A phenylalanine in a loop is the most distinctive residue of this site on the HIT domain-containing protein from Bacteria candidate phyla. It shares the site with a small hydrophobic patch and several charged residues. An 82-residue minibinder was varied against this surface, each candidate being built on the current lead and compared with it. All structures and outcomes here were computed, and none was measured in an experiment.

Target sequence: MTKNDCLFCKIINNEIPNYRVYEDEEFIAFLDAFPAVEGYTLVVPKKHYRWVWDVENIGRYFEVCQKIAKHYQKVTGDDRVYSMIIGEEVPHAHIRIIPGNDESFNEKFYKFLEATQTKDMLAEDKAKEMLKKFKL

Starting binder sequence: KRVYVTARMVSDSGKVYLAEGTVEVKDDGSVSRYDADIELVEVDPDVEVENNEVSPPVLMLLYYNFYKIAGTIESVRTIDLN

In the starting model, the binder's helix laid Pro56, Leu59, Met60, Tyr63 and Tyr64 across the target's Leu7, Lys10, Ile16, Pro17, Tyr19, Ala33 and Phe34. The binder's Thr72 hydrogen-bonded to target Lys10, and its Asp12 sat against the like-charged target Asp5.

Arg33 to Leu on the binder sent predicted binding down relative to the starting design. This loop arginine had rested against the target's Phe34, and the leucine variant could not be placed reliably. The ring may prefer a long, positively charged neighbor to a short, branched hydrocarbon.

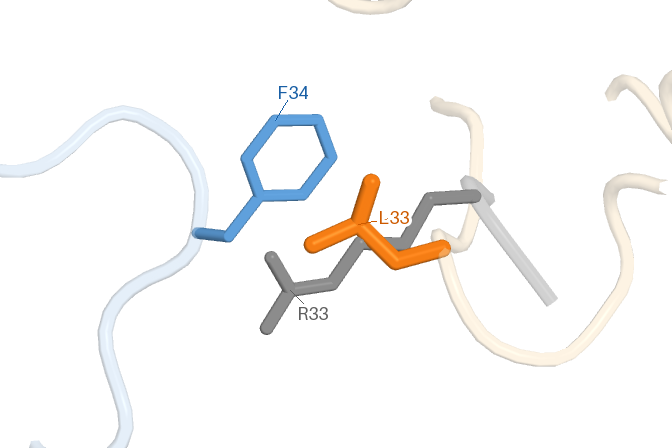
Arg33 to Leu beside target Phe34, with the old side chain gray, the new one orange and the target's residues blue. Only one of the repeated predictions is pictured each time, with dashes for its possible hydrogen bonds; some don't hold up in repeat predictions, and the text doesn't count them.

Arg33 to Lys with Lys68 to Arg was predicted to destabilize the complex. Binder Arg33 had touched target Phe34, while Lys68, also in a loop, had no consistent partner. Both substitutions kept the charge, yet the binder's placement became uncertain, and neither could be blamed alone.

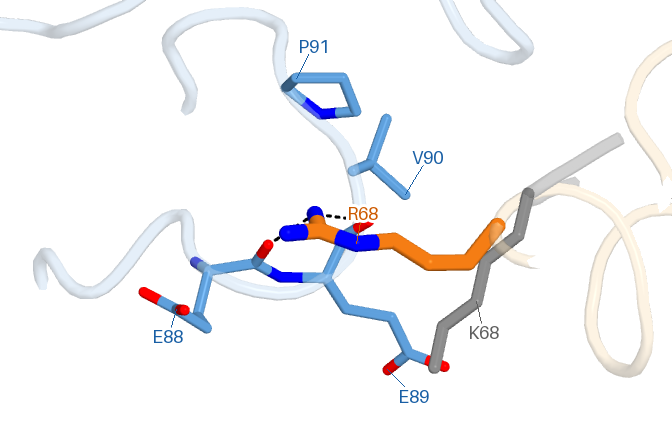
Lys68 to Arg near target Glu88, Glu89, Val90 and Pro91.

For Tyr67 to Met, computed binding was lower. The binder's loop tyrosine had leaned on target Leu7, and no dependable pose emerged with methionine. Hydrophobic character alone was apparently not enough here.

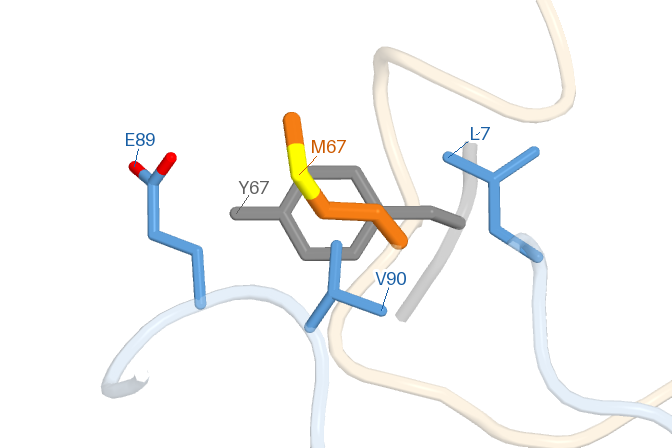
Tyr67 to Met near target Leu7, Glu89 and Val90.

In the Tyr67 to Lys variant, the binder's modelled hold was weaker. A flexible, charged chain replaced the ring beside target Leu7, and the binding pose was unresolved. Like methionine, lysine may have left this loop too mobile.

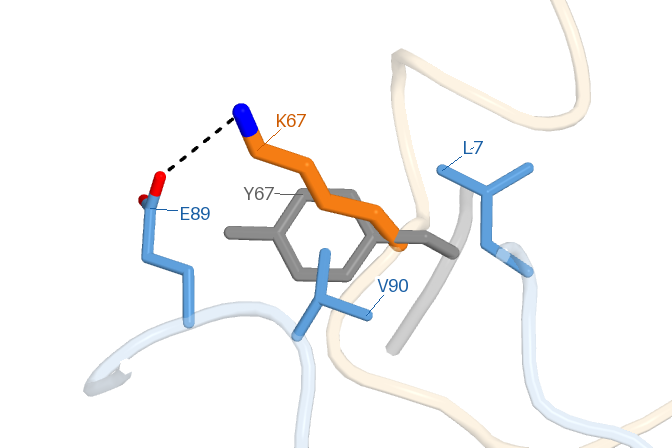
Tyr67 to Lys near target Leu7, Glu89 and Val90.

According to the prediction, Ser11 to Tyr made the binder better at holding the target, and it became the current lead. The serine, on the binder's first strand, had made no lasting contact, whereas tyrosine reached target Asp5. Neighboring binder Asp12 gained contact with target Asn4, a hydrogen bond to target Thr2 and a backbone hydrogen bond to target Asp5, although binder Tyr67 left target Leu7. The larger side chain probably helped seat the binder against the target's N-terminal loop.

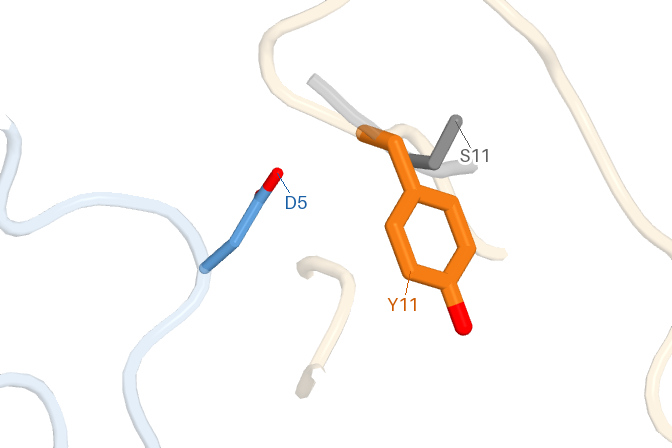
Ser11 to Tyr beside target Asp5.

Against the current lead, Tyr67 to Pro ranked higher for predicted binding and was carried forward. The tyrosine had by then lain against target Glu89 and Val90. Proline kept only Glu89, and binder Pro56 slackened its contact with target Pro17. Contacts did not explain the gain, but proline restricts the backbone and may have steadied the loop as methionine and lysine could not.

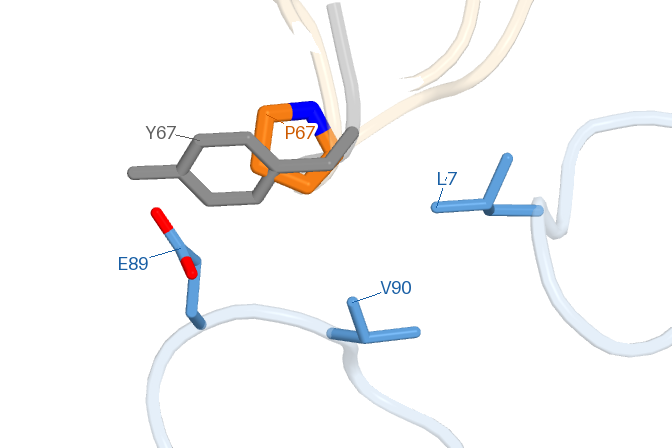
Tyr67 to Pro near target Leu7, Glu89 and Val90.

Tyr11 to Ser with Asp12 to Asn sent predicted binding sharply down. Binder Tyr11 had touched target Asp5, Asp12 had hydrogen-bonded to target Asn4 and Asp5, and the variant had no trustworthy pose. Asparagine removed a clash of like charges, so undoing the helpful tyrosine was the likelier cause, though the two were not separated.

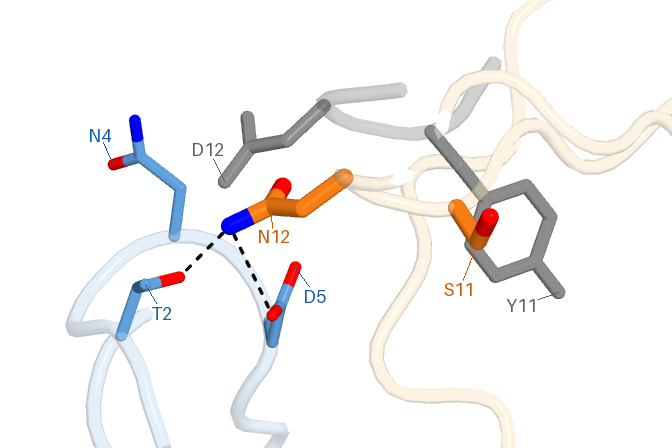
Tyr11 to Ser and Asp12 to Asn near target Thr2, Asn4 and Asp5.

Pro56 to Thr with Pro67 to Leu was predicted to destabilize the complex greatly. The binder's helical Pro56 had only grazed target Pro17, while Pro67 had rested on target Glu89. The variant could not be positioned with confidence, which fitted a need for rigidity at position 67 without isolating it.

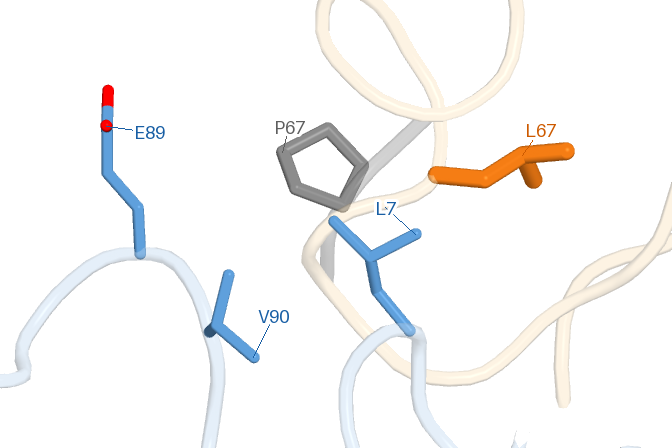
Pro67 to Leu near target Leu7, Glu89 and Val90.

For Ile69 to His with Ala70 to Asp, computed binding was much lower. Both sat in a binder loop, where Ile69 had touched target Asp5, and Ala70 had nestled against target Leu7 and Lys10 while sharing a backbone-to-backbone hydrogen bond with Asp5. No reliable pose remained. Aspartate plausibly suited a snug spot between a leucine and another acid poorly, though histidine may have contributed.

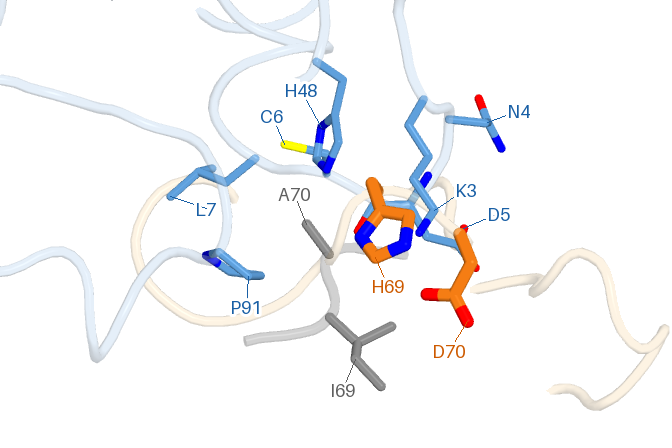
Ile69 to His and Ala70 to Asp, laid onto the earlier design's pose, near target Asn4, Asp5, Cys6 and Leu7.

In the variant with Asp12 to Ser and Leu59 to Phe, the binder's modelled hold was stronger, and it became the current lead. Serine gave up the contacts with target Asn4 but kept the backbone hydrogen bond to target Asp5 and added another bond to it, without the charge repulsion. On the binder's helix, Leu59 had drifted out of steady contact, whereas phenylalanine met target Pro17, a good partner for an aromatic face. Binder Tyr63 also gained target Leu7. Either substitution could have supplied the benefit.

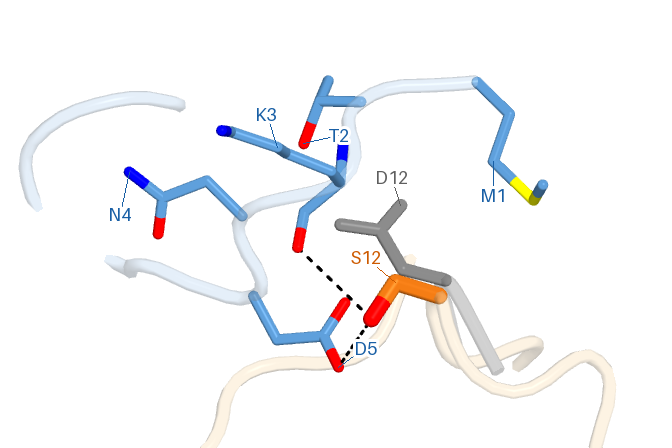
Asp12 to Ser beside the target's N-terminal residues Met1 to Asp5.

According to the prediction, Arg33 to Met made the binder far worse at holding the target. The arginine had lain against target Phe34, and the methionine variant found no convincing placement. Methionine is long but, like leucine, uncharged, which suggested that positive charge mattered beside the ring.

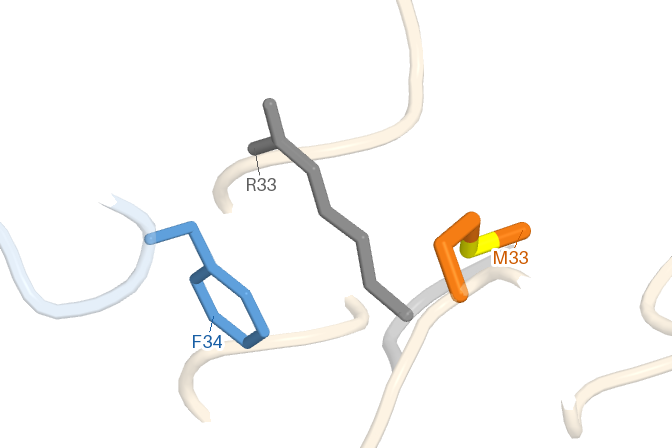
Arg33 to Met beside target Phe34.

Against the current lead, the candidate combining Arg33 to Lys, Val41 to Thr and Pro56 to Lys ranked higher for predicted binding, and all three were kept. Binder Lys33 preserved both the charge and the contact with target Phe34. Strand position 41 still had no regular partner, and Lys56 only brushed target Pro17, as proline had. The contacts did not account for the gain. Lysine at 33 had also appeared in a poorer candidate, so it was tolerable here but not shown to help.

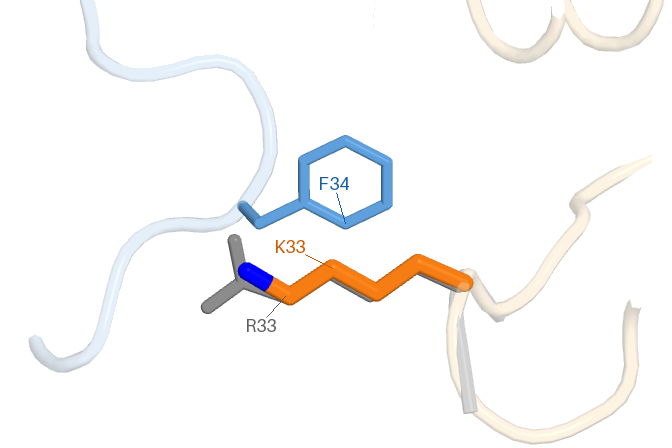
Arg33 to Lys beside target Phe34.

Lys68 to Asn on the binder sent predicted binding down. Lysine had skimmed target Met1, Glu88, Glu89 and Pro91, while asparagine skimmed only the last two. Binder Tyr63 also lost target Leu7, and binder Ile69 lost target Asp5. A positive charge near the glutamates may have helped even without close contact.

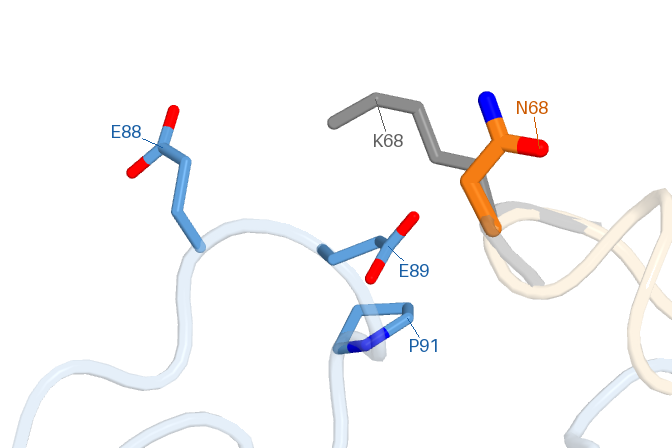
Lys68 to Asn near target Glu88, Glu89 and Pro91.

Lys68 to Arg with Ile69 to Lys was predicted to destabilize the complex greatly. Of the lysine's light contacts, binder Arg68 kept only target Glu89. Binder Ile69 had sat against target Met1 and Asp5, but Lys69 merely grazed Asp5. Lost nonpolar packing seemed to outweigh any attraction to that acid, although the substitutions came together.

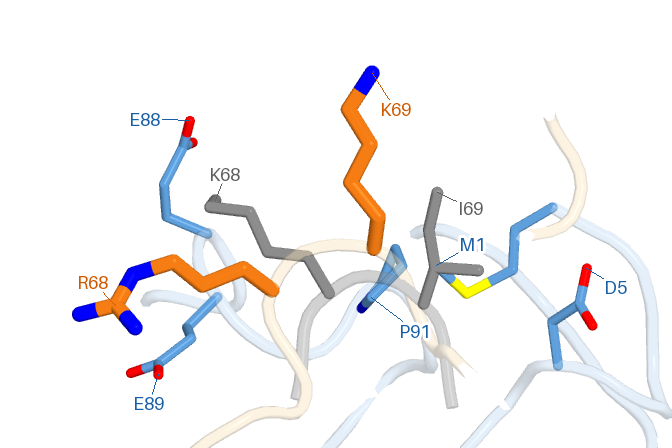
Lys68 to Arg and Ile69 to Lys near target Met1, Asp5, Glu88, Glu89 and Pro91.

For Lys68 to Arg with Glu74 to Ser, computed binding was about steady, and the current lead stayed. Binder Arg68 traded several faint contacts for a firmer one with target Glu89, while binder Ile69 lost target Met1. Strand position 74 had no stable contact either way. Arginine thus looked acceptable at 68, pointing to Lys69 as the likelier problem in the previous candidate.

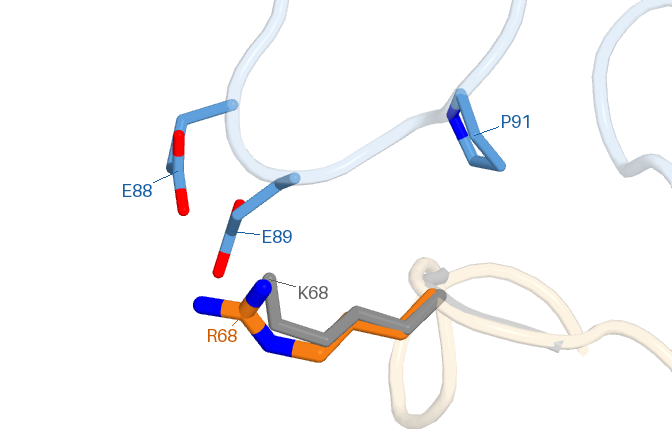
Lys68 to Arg near target Glu88, Glu89 and Pro91.

In the variant with Tyr63 to Met, Ile69 to Phe and Gly71 to Gln, the binder's modelled hold was much weaker. Binder Tyr63 had spanned target Leu7, Lys10 and Ile16, Ile69 had met target Met1 and Asp5, and Gly71 had lain just within reach of target Lys10. The pose became indeterminate. Losing the helix's broad ring, crowding the loop or giving up glycine's backbone freedom could each have been responsible.

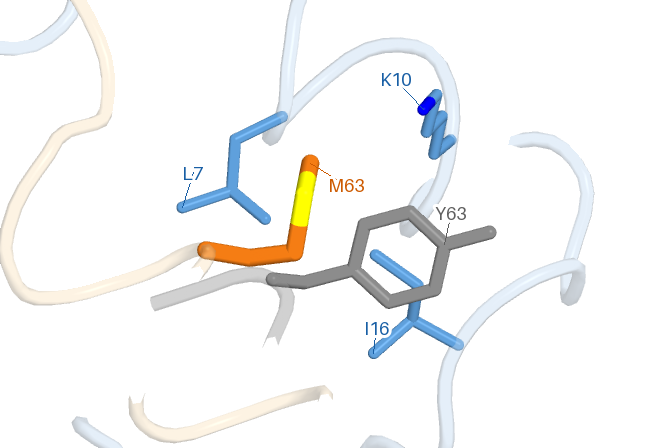
Tyr63 to Met near target Leu7, Lys10 and Ile16.

According to the prediction, Asn65 to Ser made the binder no better or worse at holding the target, and it was not kept. Neither side chain at this helix position engaged the target consistently. Binder Tyr63 lost target Leu7 and binder Ile69 lost target Met1, with little apparent cost.

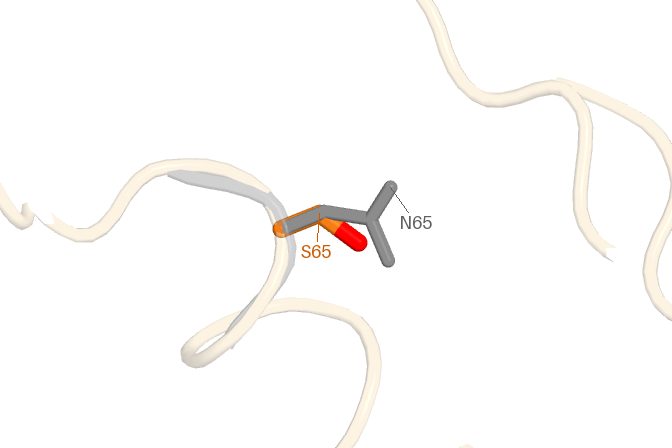
Asn65 to Ser, with no target residue close enough to be drawn.

The best design overall carried Ser11 to Tyr, Asp12 to Ser, Arg33 to Lys, Val41 to Thr, Pro56 to Lys, Leu59 to Phe and Tyr67 to Pro. It ranked far above the start for predicted binding, and its interface was modelled with confidence.

Final binder sequence: KRVYVTARMVYSSGKVYLAEGTVEVKDDGSVSKYDADIELTEVDPDVEVENNEVSKPVFMLLYYNFPKIAGTIESVRTIDLN

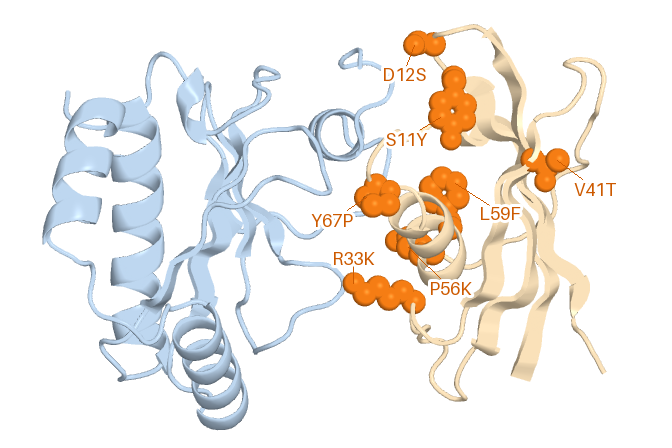
The whole final complex, with the target pale blue, the binder pale orange and side chains that differ from the start as orange spheres.

The predictions favored a binder helix with large hydrophobic side chains: Phe59 and Met60 on target Pro17, Tyr63 across target Leu7, Lys10 and Ile16, and Tyr64 on target Leu7, Ala33 and Phe34. The following binder loop did best with rigid Pro67, a positive residue at 68, nonpolar Ile69 and small Ala70, whose backbone bonded to target Asp5. Beyond it, binder Thr72 hydrogen-bonded to target Lys10. Toward the target's N-terminus, the models favored small, neutral Ser12 bonding to target Thr2 and Asp5, with Tyr11 beside it, although that tyrosine made no steady contact in the final model. Binder position 33 was best kept long and positive next to target Phe34. The predictions argued against uncharged residues at 33 or 68 and flexible ones at 67 and, less firmly because those substitutions came in groups, against acids near target Asp5 and replacing binder Tyr63, Ile69 or Ala70.